# Side-chain changes in a minibinder against ribosomal protein eS6

The starting design is a 94-residue helical minibinder against small ribosomal subunit protein eS6 from Methanosphaerula palustris. Its first two helices, and the loop joining them, lie across the target's strands and neighboring loops. None of these binders has been made or assayed; all structures and outcomes are computed.

Target: MVEFKIILSDTRTGHSYKMDVSGGAAGALIGKRVGTEIDAAPLGLNGYKILITGASDRNGTPSRRDLPGSGRRGLLLAGGVGFNPKEDGQRARKSIRGNEITADFVQINAKVATYGEKSLDELLAAPAAAAE

Starting design: SKVEEQLVDDSFDMFKALRNLMLESENGHLVEAANDLWNLTLDLLVGGELDNKGMREILKAIRKVLKHASKKQRKIVMKYYRKVKRAQRKVMHQ

Modelled complex:
Amino acid sequence: MVEFKIILSDTRTGHSYKMDVSGGAAGALIGKRVGTEIDAAPLGLNGYKILITGASDRNGTPSRRDLPGSGRRGLLLAGGVGFNPKEDGQRARKSIRGNEITADFVQINAKVATYGEKSLDELLAAPAAAAE
Amino acid sequence: SKVEEQLVDDSFDMFKALRNLMLESENGHLVEAANDLWNLTLDLLVGGELDNKGMREILKAIRKVLKHASKKQRKIVMKYYRKVKRAQRKVMHQ
């Protein structure tokens, strides 16, 4: 089962919205890339386009917008002084994720790029009855 | 090198803290600043650019987050700020 938490910031209002998406809405995010604008209609935001600004996977590994692909890559620590293949460059045991969203992702950060006709407050203000 | 290695570890701790901060905040300006700090720091880490110039840019990005941060959120972000500042001082005094 694929589920994402989307953190959507709206610079017009200064408000940040949280969206839990699953099913078809989550499927629409698979294959999209961090750093790109996407159509948010499949997320229930008809008329909106959002810019995916960041993401992380279930292990907490951050996604880098400039790294193509969907896999994890080791972060090579080059001693902070540029390339030096003869030094004992103790390799950092940190991973980064490519920019392509997969089922392994958990959190997706985005901001509104194009506004639709209805406000986000209207589209995302689910009735409190869901608390039952 | 030791300074850089420690800062890499500290930066990954900060990524974890920023994820939670963004999940908990309704302030879009804070979230946007946090995401900018996230992306800047990650770019510098991957590029091997945690030198004095890179640390200066990270400190600038942290100050933008602090500008919008609540008292509780400031505590989280200040932890990283102090670590970057300490690393910067070590590099500059060599």

Helix 1 runs from target Leu77, past Pro62, to Ile7. The connecting loop and the start of helix 2 form backbone hydrogen bonds with target Ser16 and Gly14. Helix 2 then passes target Thr53 and reaches Arg64 and Arg65.

1. Ser1→Thr + Asn27→Gln alters two binder loop residues, the first grazing target Gly79 and the second Gly14 and Ser16. The calculation disfavors the candidate. Thr1 has no stable contact and Gln27 remains peripheral, so their contacts offer little explanation.

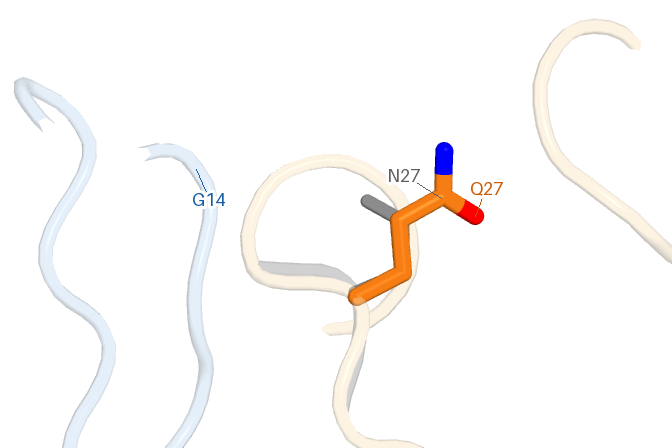
Asn27→Gln near target Gly14, with the old side chain gray, the new one orange and the target blue. Here and below, any dashes link polar atoms that lie close in one sampled model; some don't hold up in repeat predictions, and the text doesn't count them.

2. Phe15→Ile + Arg89→Lys changes a helix 1 residue resting on target Pro62 and a helix 4 residue outside the interface. Predicted affinity is essentially unchanged, and the starting design stays. Ile15 still meets target Pro62, suggesting that this contact does not require an aromatic ring.

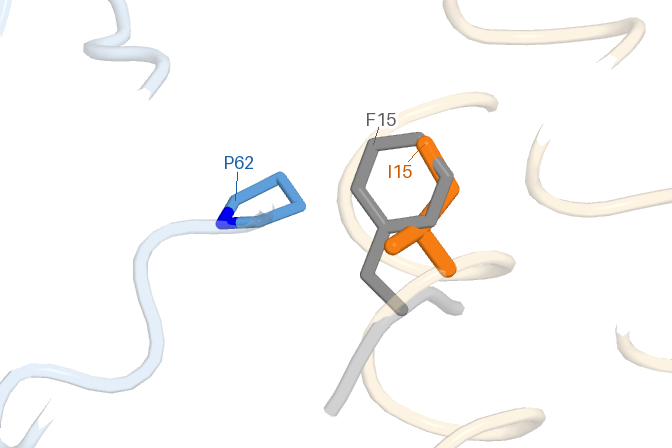
Phe15→Ile beside target Pro62.

3. Val8→Met + Gly28→Leu enlarges a helix 1 residue touching target Leu77 and the helix 2 glycine bonded to target Gly14. The pair is inferior by the score. Both reach more of the target, but Leu28 loses the backbone hydrogen bond, which may matter more than the added packing.

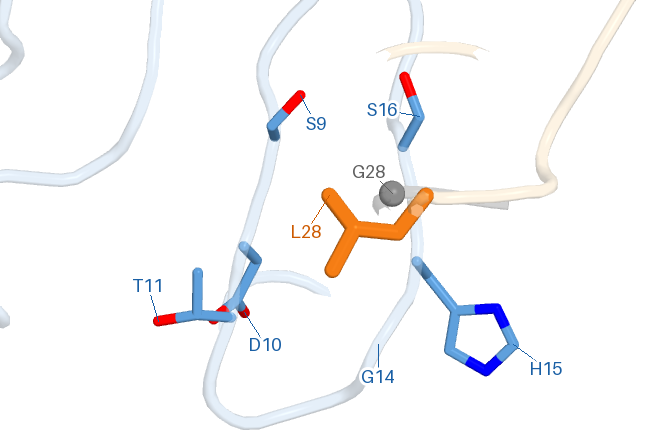
Gly28→Leu among target Ser9, Thr11, Gly14 and His15.

4. Met22→His + Glu32→Gln replaces a helix 1 contact with target Asn109 and a helix 2 salt bridge to target Lys111. The calculation shows no real preference, and neither change is kept. His22 adds target Ile7, while Gln32 hydrogen-bonds to target Ser9, possibly offsetting the lost charge pair.

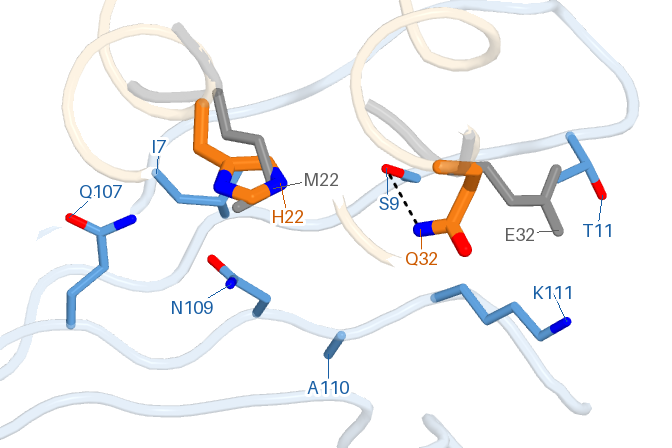
Met22→His + Glu32→Gln with target Ile7, Ser9, Asn109 and Lys111.

5. Val8→Trp puts a large ring where valine meets target Leu77. Predicted affinity holds about level, so valine stays. Trp8 adds target Leu75 and a hydrogen bond to the Arg93 backbone, but binder Asp9 and Phe12 lose their contacts with target Lys94. The gains and losses may cancel.

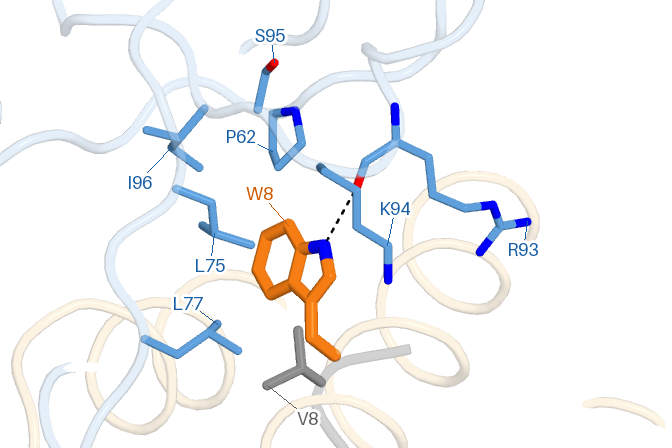
Val8→Trp near target Leu75, Leu77, Arg93 and Lys94.

6. Ser25→Tyr + Val31→Asp changes a loop residue whose backbone bonds to target Lys18 and a helix 2 residue lying against target Ser16. Predicted affinity falls sharply. Asp31 hydrogen-bonds to Ser16, but Tyr25 loses the Lys18 bond and binder Glu26 loses its backbone pairing with Ser16. A disturbed loop or a partly buried charge could be responsible.

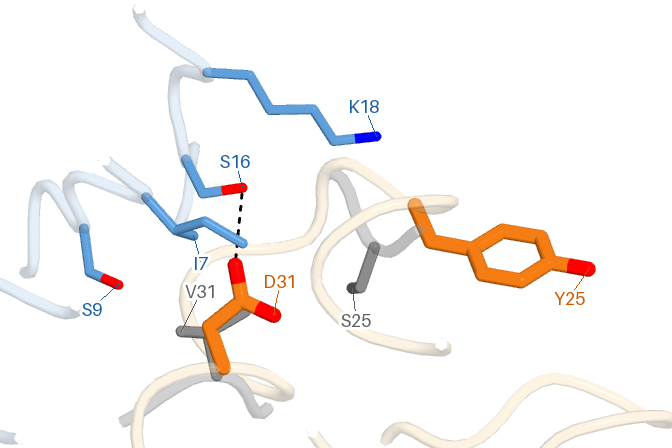
Ser25→Tyr + Val31→Asp beside target Ser16 and Lys18.

7. Glu5→Asp + Arg19→Gln shortens two helix 1 side chains that touch target Leu77 and Gln107, respectively. The candidate is slightly superior by the score and becomes the working design. Asp5 hydrogen-bonds to the target Ala78 backbone, while Gln19 bonds to target Ser56 and, through its backbone, to Gln107. Either change could supply the small gain.

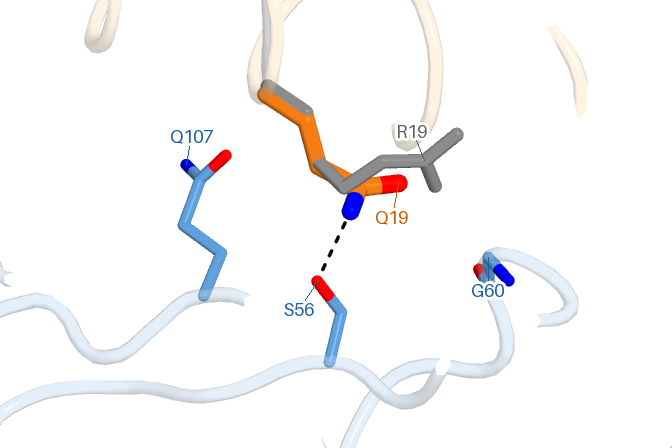
Arg19→Gln with target Ser56, Gly60 and Gln107.

8. Gln19→Met exchanges the amide bonded to target Ser56 for a flexible, nonpolar side chain. Predicted affinity rises, and the change is carried forward. Met19 keeps the backbone bond to target Gln107 and lies against Ala55, Ser56, Gln107 and Asn109. Covering this patch appears to be worth more than the side-chain hydrogen bond.

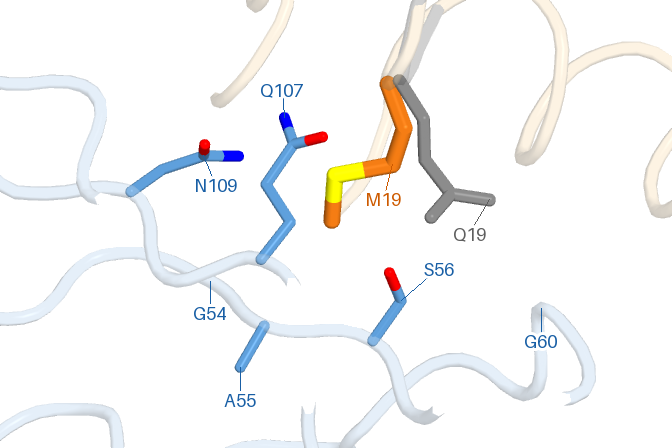
Gln19→Met among target Ala55, Ser56, Gln107 and Asn109.

9. Met19→Tyr + Asn35→Trp puts aromatic rings at that patch and at the helix 2 position bonded to target Thr53 and Asn109. The calculation strongly disfavors the pair. Tyr19 touches only target Gln107, and Trp35 bonds to Thr53 but no longer to Asn109. The rings may be too bulky for these adjacent sites, though their effects cannot be separated.

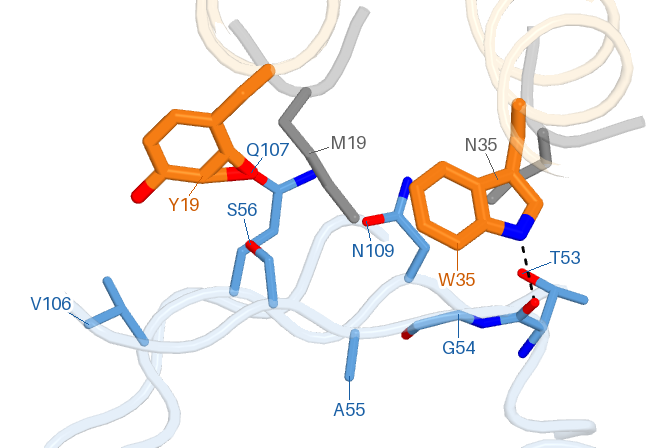
Met19→Tyr + Asn35→Trp with target Thr53, Gly54, Gln107 and Asn109.

10. Glu26→Lys reverses the charge of the loop residue paired with target Ser16. The score hardly moves, and glutamate is retained. Lys26 makes the same backbone-to-backbone bond, which probably depends little on the side chain's charge.

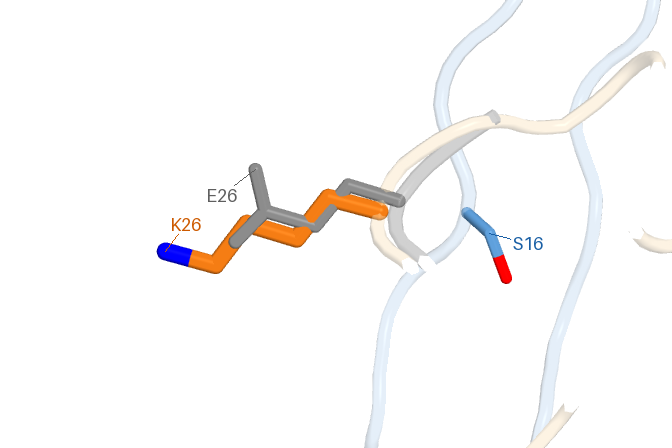
Glu26→Lys beside target Ser16.

11. Asn39→Ser shortens a helix 2 residue that hydrogen-bonds to the target Thr53 backbone. The candidate roughly ties with the working design and is not adopted. Ser39 only brushes Thr53, so the lost bond seems to contribute little.

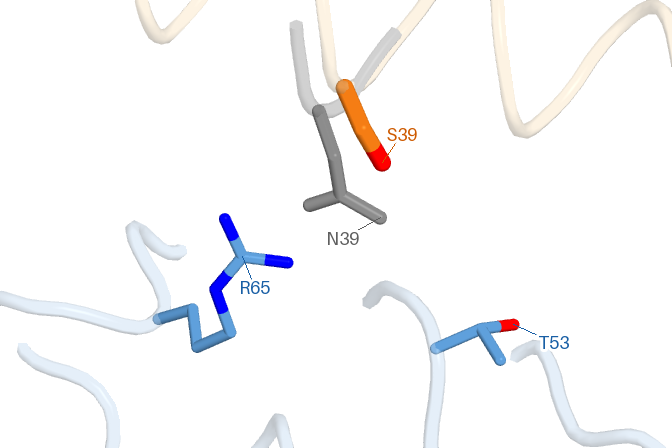
Asn39→Ser near target Thr53 and Arg65.

12. Ser1→Val + Asp43→Gln changes the binder's first residue, which grazes target Ala78, and a helix 2 acid bridged to target Arg64 near Asp66. The result is far inferior by the score. Val1 settles against target Ala78 and Gly79, but Gln43 loses the salt bridge and binder Met19 loses part of its packing. Removing the charge beside the target's arginines is a plausible cause, although it is not tested alone.

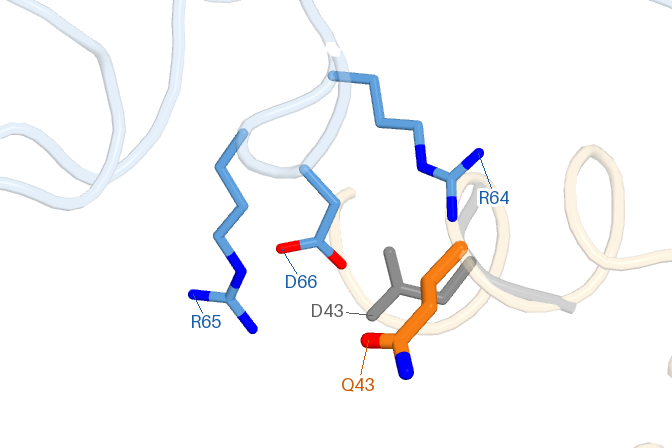
Asp43→Gln with target Arg64, Arg65 and Asp66.

13. Met19→Ser trims the side chain covering target Ala55, Ser56, Gln107 and Asn109. Predicted affinity falls. Ser19 retains only the backbone bond to Gln107, supporting the inference that methionine contributes through its packing.

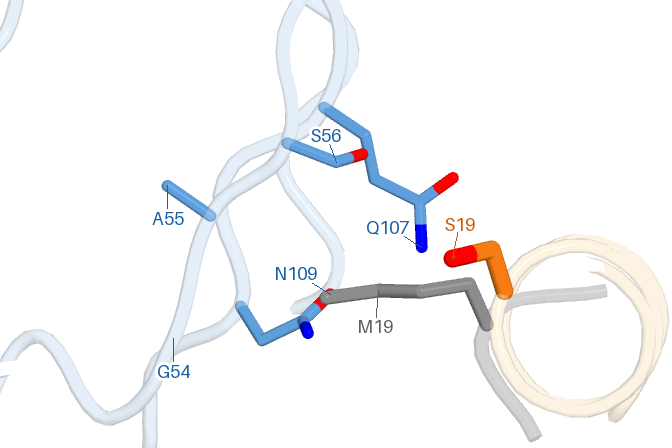
Met19→Ser among target Ala55, Ser56, Gln107 and Asn109.

14. Ser11→Val + Leu23→Ala alters two helix 1 residues: the serine has no lasting target contact, and the leucine touches target Lys5, Ile7 and Lys18. The calculation favors the pair, and both enter the working design. Val11 stays off the target and Ala23 keeps only Ile7, while binder Glu4, Val8 and Leu45 gain contacts with target Val81, Lys94 and Leu77, respectively. The helices may seat better, but neither change can be credited alone.

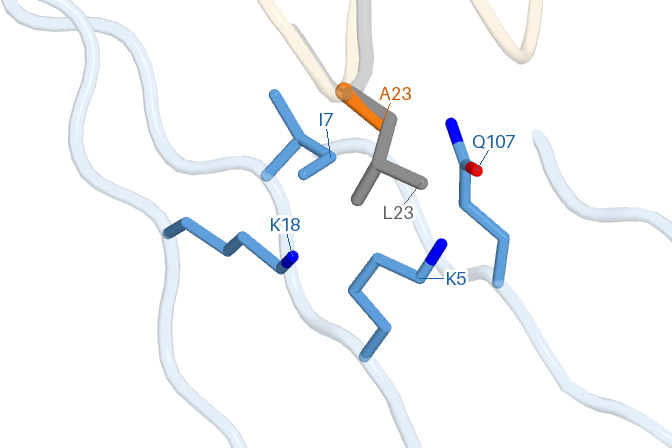
Leu23→Ala near target Lys5, Ile7 and Lys18.

15. Val8→Trp + Asn35→Leu replaces the valine now against target Val81 and Lys94 and the asparagine bonded to target Thr53 and Asn109. This candidate is inferior by the score. Trp8 spreads over target Leu75 to Leu77, while Leu35 stays in contact without the hydrogen bonds. Because Trp8 alone is neutral in an earlier design, those missing bonds are the likelier cause.

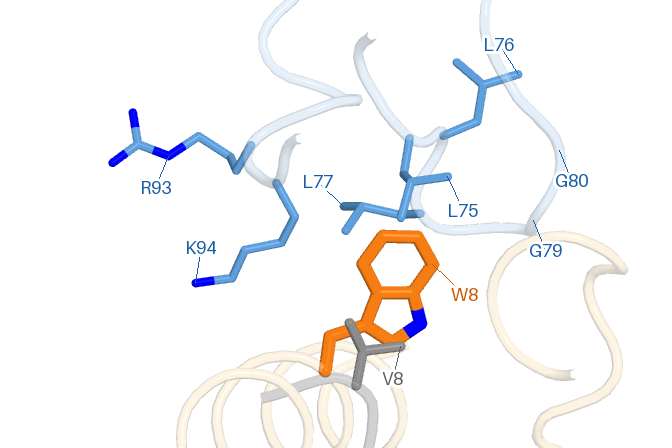
Val8→Trp with target Leu75, Leu76, Leu77 and Lys94.

16. Asn27→His changes the loop residue at the fringe of target Gly14 and Ser16. It is disfavored by the calculation. His27 touches both just as lightly, so local contacts do not account for the result.

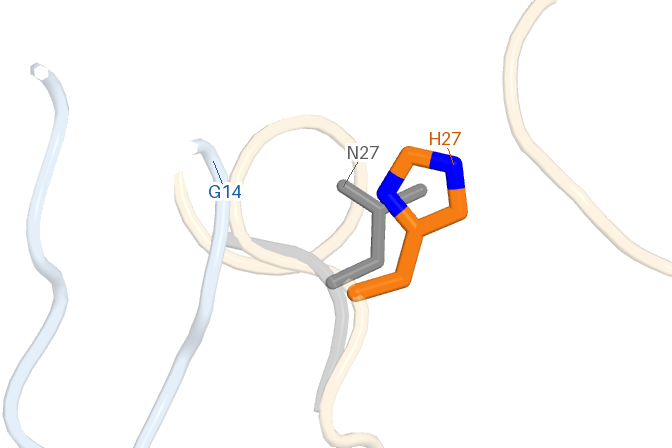
Asn27→His near target Gly14.

17. Trp38→Tyr shrinks the helix 2 ring lying over target Gly54, Ala55 and Pro62. Predicted affinity falls. Tyr38 keeps Pro62 and hydrogen-bonds to the Ala55 backbone, which apparently does not make up for the broader packing of the indole.

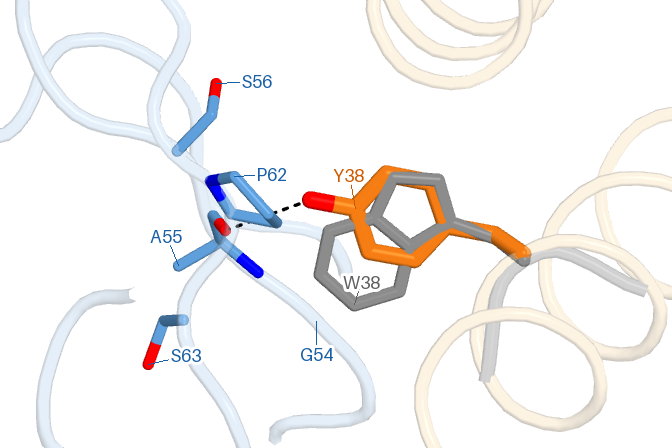
Trp38→Tyr beside target Gly54, Ala55 and Pro62.

18. Met19→Gln + Glu26→Asp returns an amide to the patch around target Ser56 and shortens the loop residue paired with target Ser16. The calculation disfavors the combination. Asp26 preserves the backbone pairing, whereas Gln19 trades methionine's packing for a hydrogen bond to Ser56. Candidate 8 points to that trade as the probable cause.

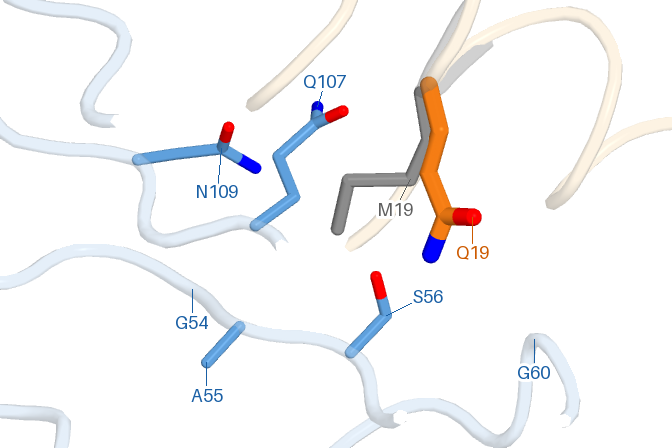
Met19→Gln among target Ala55, Ser56, Gln107 and Asn109.

The best design overall is candidate 14, which carries Glu5→Asp + Ser11→Val + Arg19→Met + Leu23→Ala. It is far superior to the starting design by the score, and its interface is predicted with confidence.

Final design: SKVEDQLVDDVFDMFKALMNLMAESENGHLVEAANDLWNLTLDLLVGGELDNKGMREILKAIRKVLKHASKKQRKIVMKYYRKVKRAQRKVMHQ

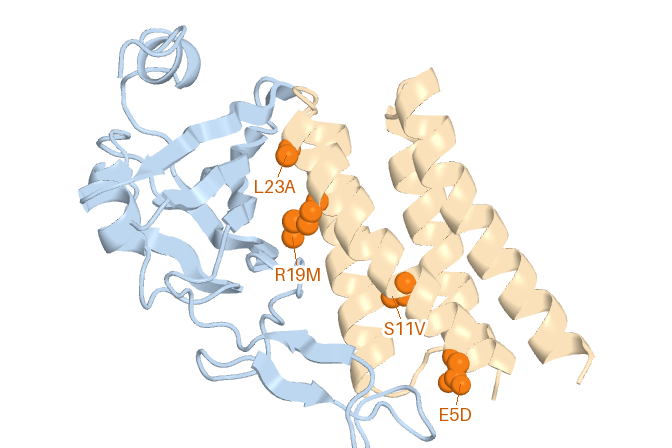
The final complex, with the target pale blue, the binder pale orange and the side chains that differ from the start as orange spheres.

Against this target, the predictions favor a binder that covers the surface around target Ala55, Pro62 and Gln107. The clearest preferences are for flexible, nonpolar methionine at binder position 19, over glutamine or serine, and for broad tryptophan at 38, over tyrosine. Paired changes suggest, less firmly, a hydrogen-bonding asparagine at 35 facing target Thr53 and Asn109, an acid at 43 facing target Arg64 and Arg65, and small alanine at 23 together with valine at 11. Binder Phe12 and Leu42 add nonpolar contacts at target Pro62 but are never varied.

The predictions also appear to favor keeping the backbone bonds from binder positions 26 and 28 to target Ser16 and Gly14, with binder Ser25, Asn27, Gly28 and Val31 left in place. Binder positions 8, 15, 22, 26, 32 and 39 each accept a substitution without clear benefit. Added bulk at 19 and 35 together, or in and beside the connecting loop, is best avoided, and touching more of the target does not by itself raise predicted affinity.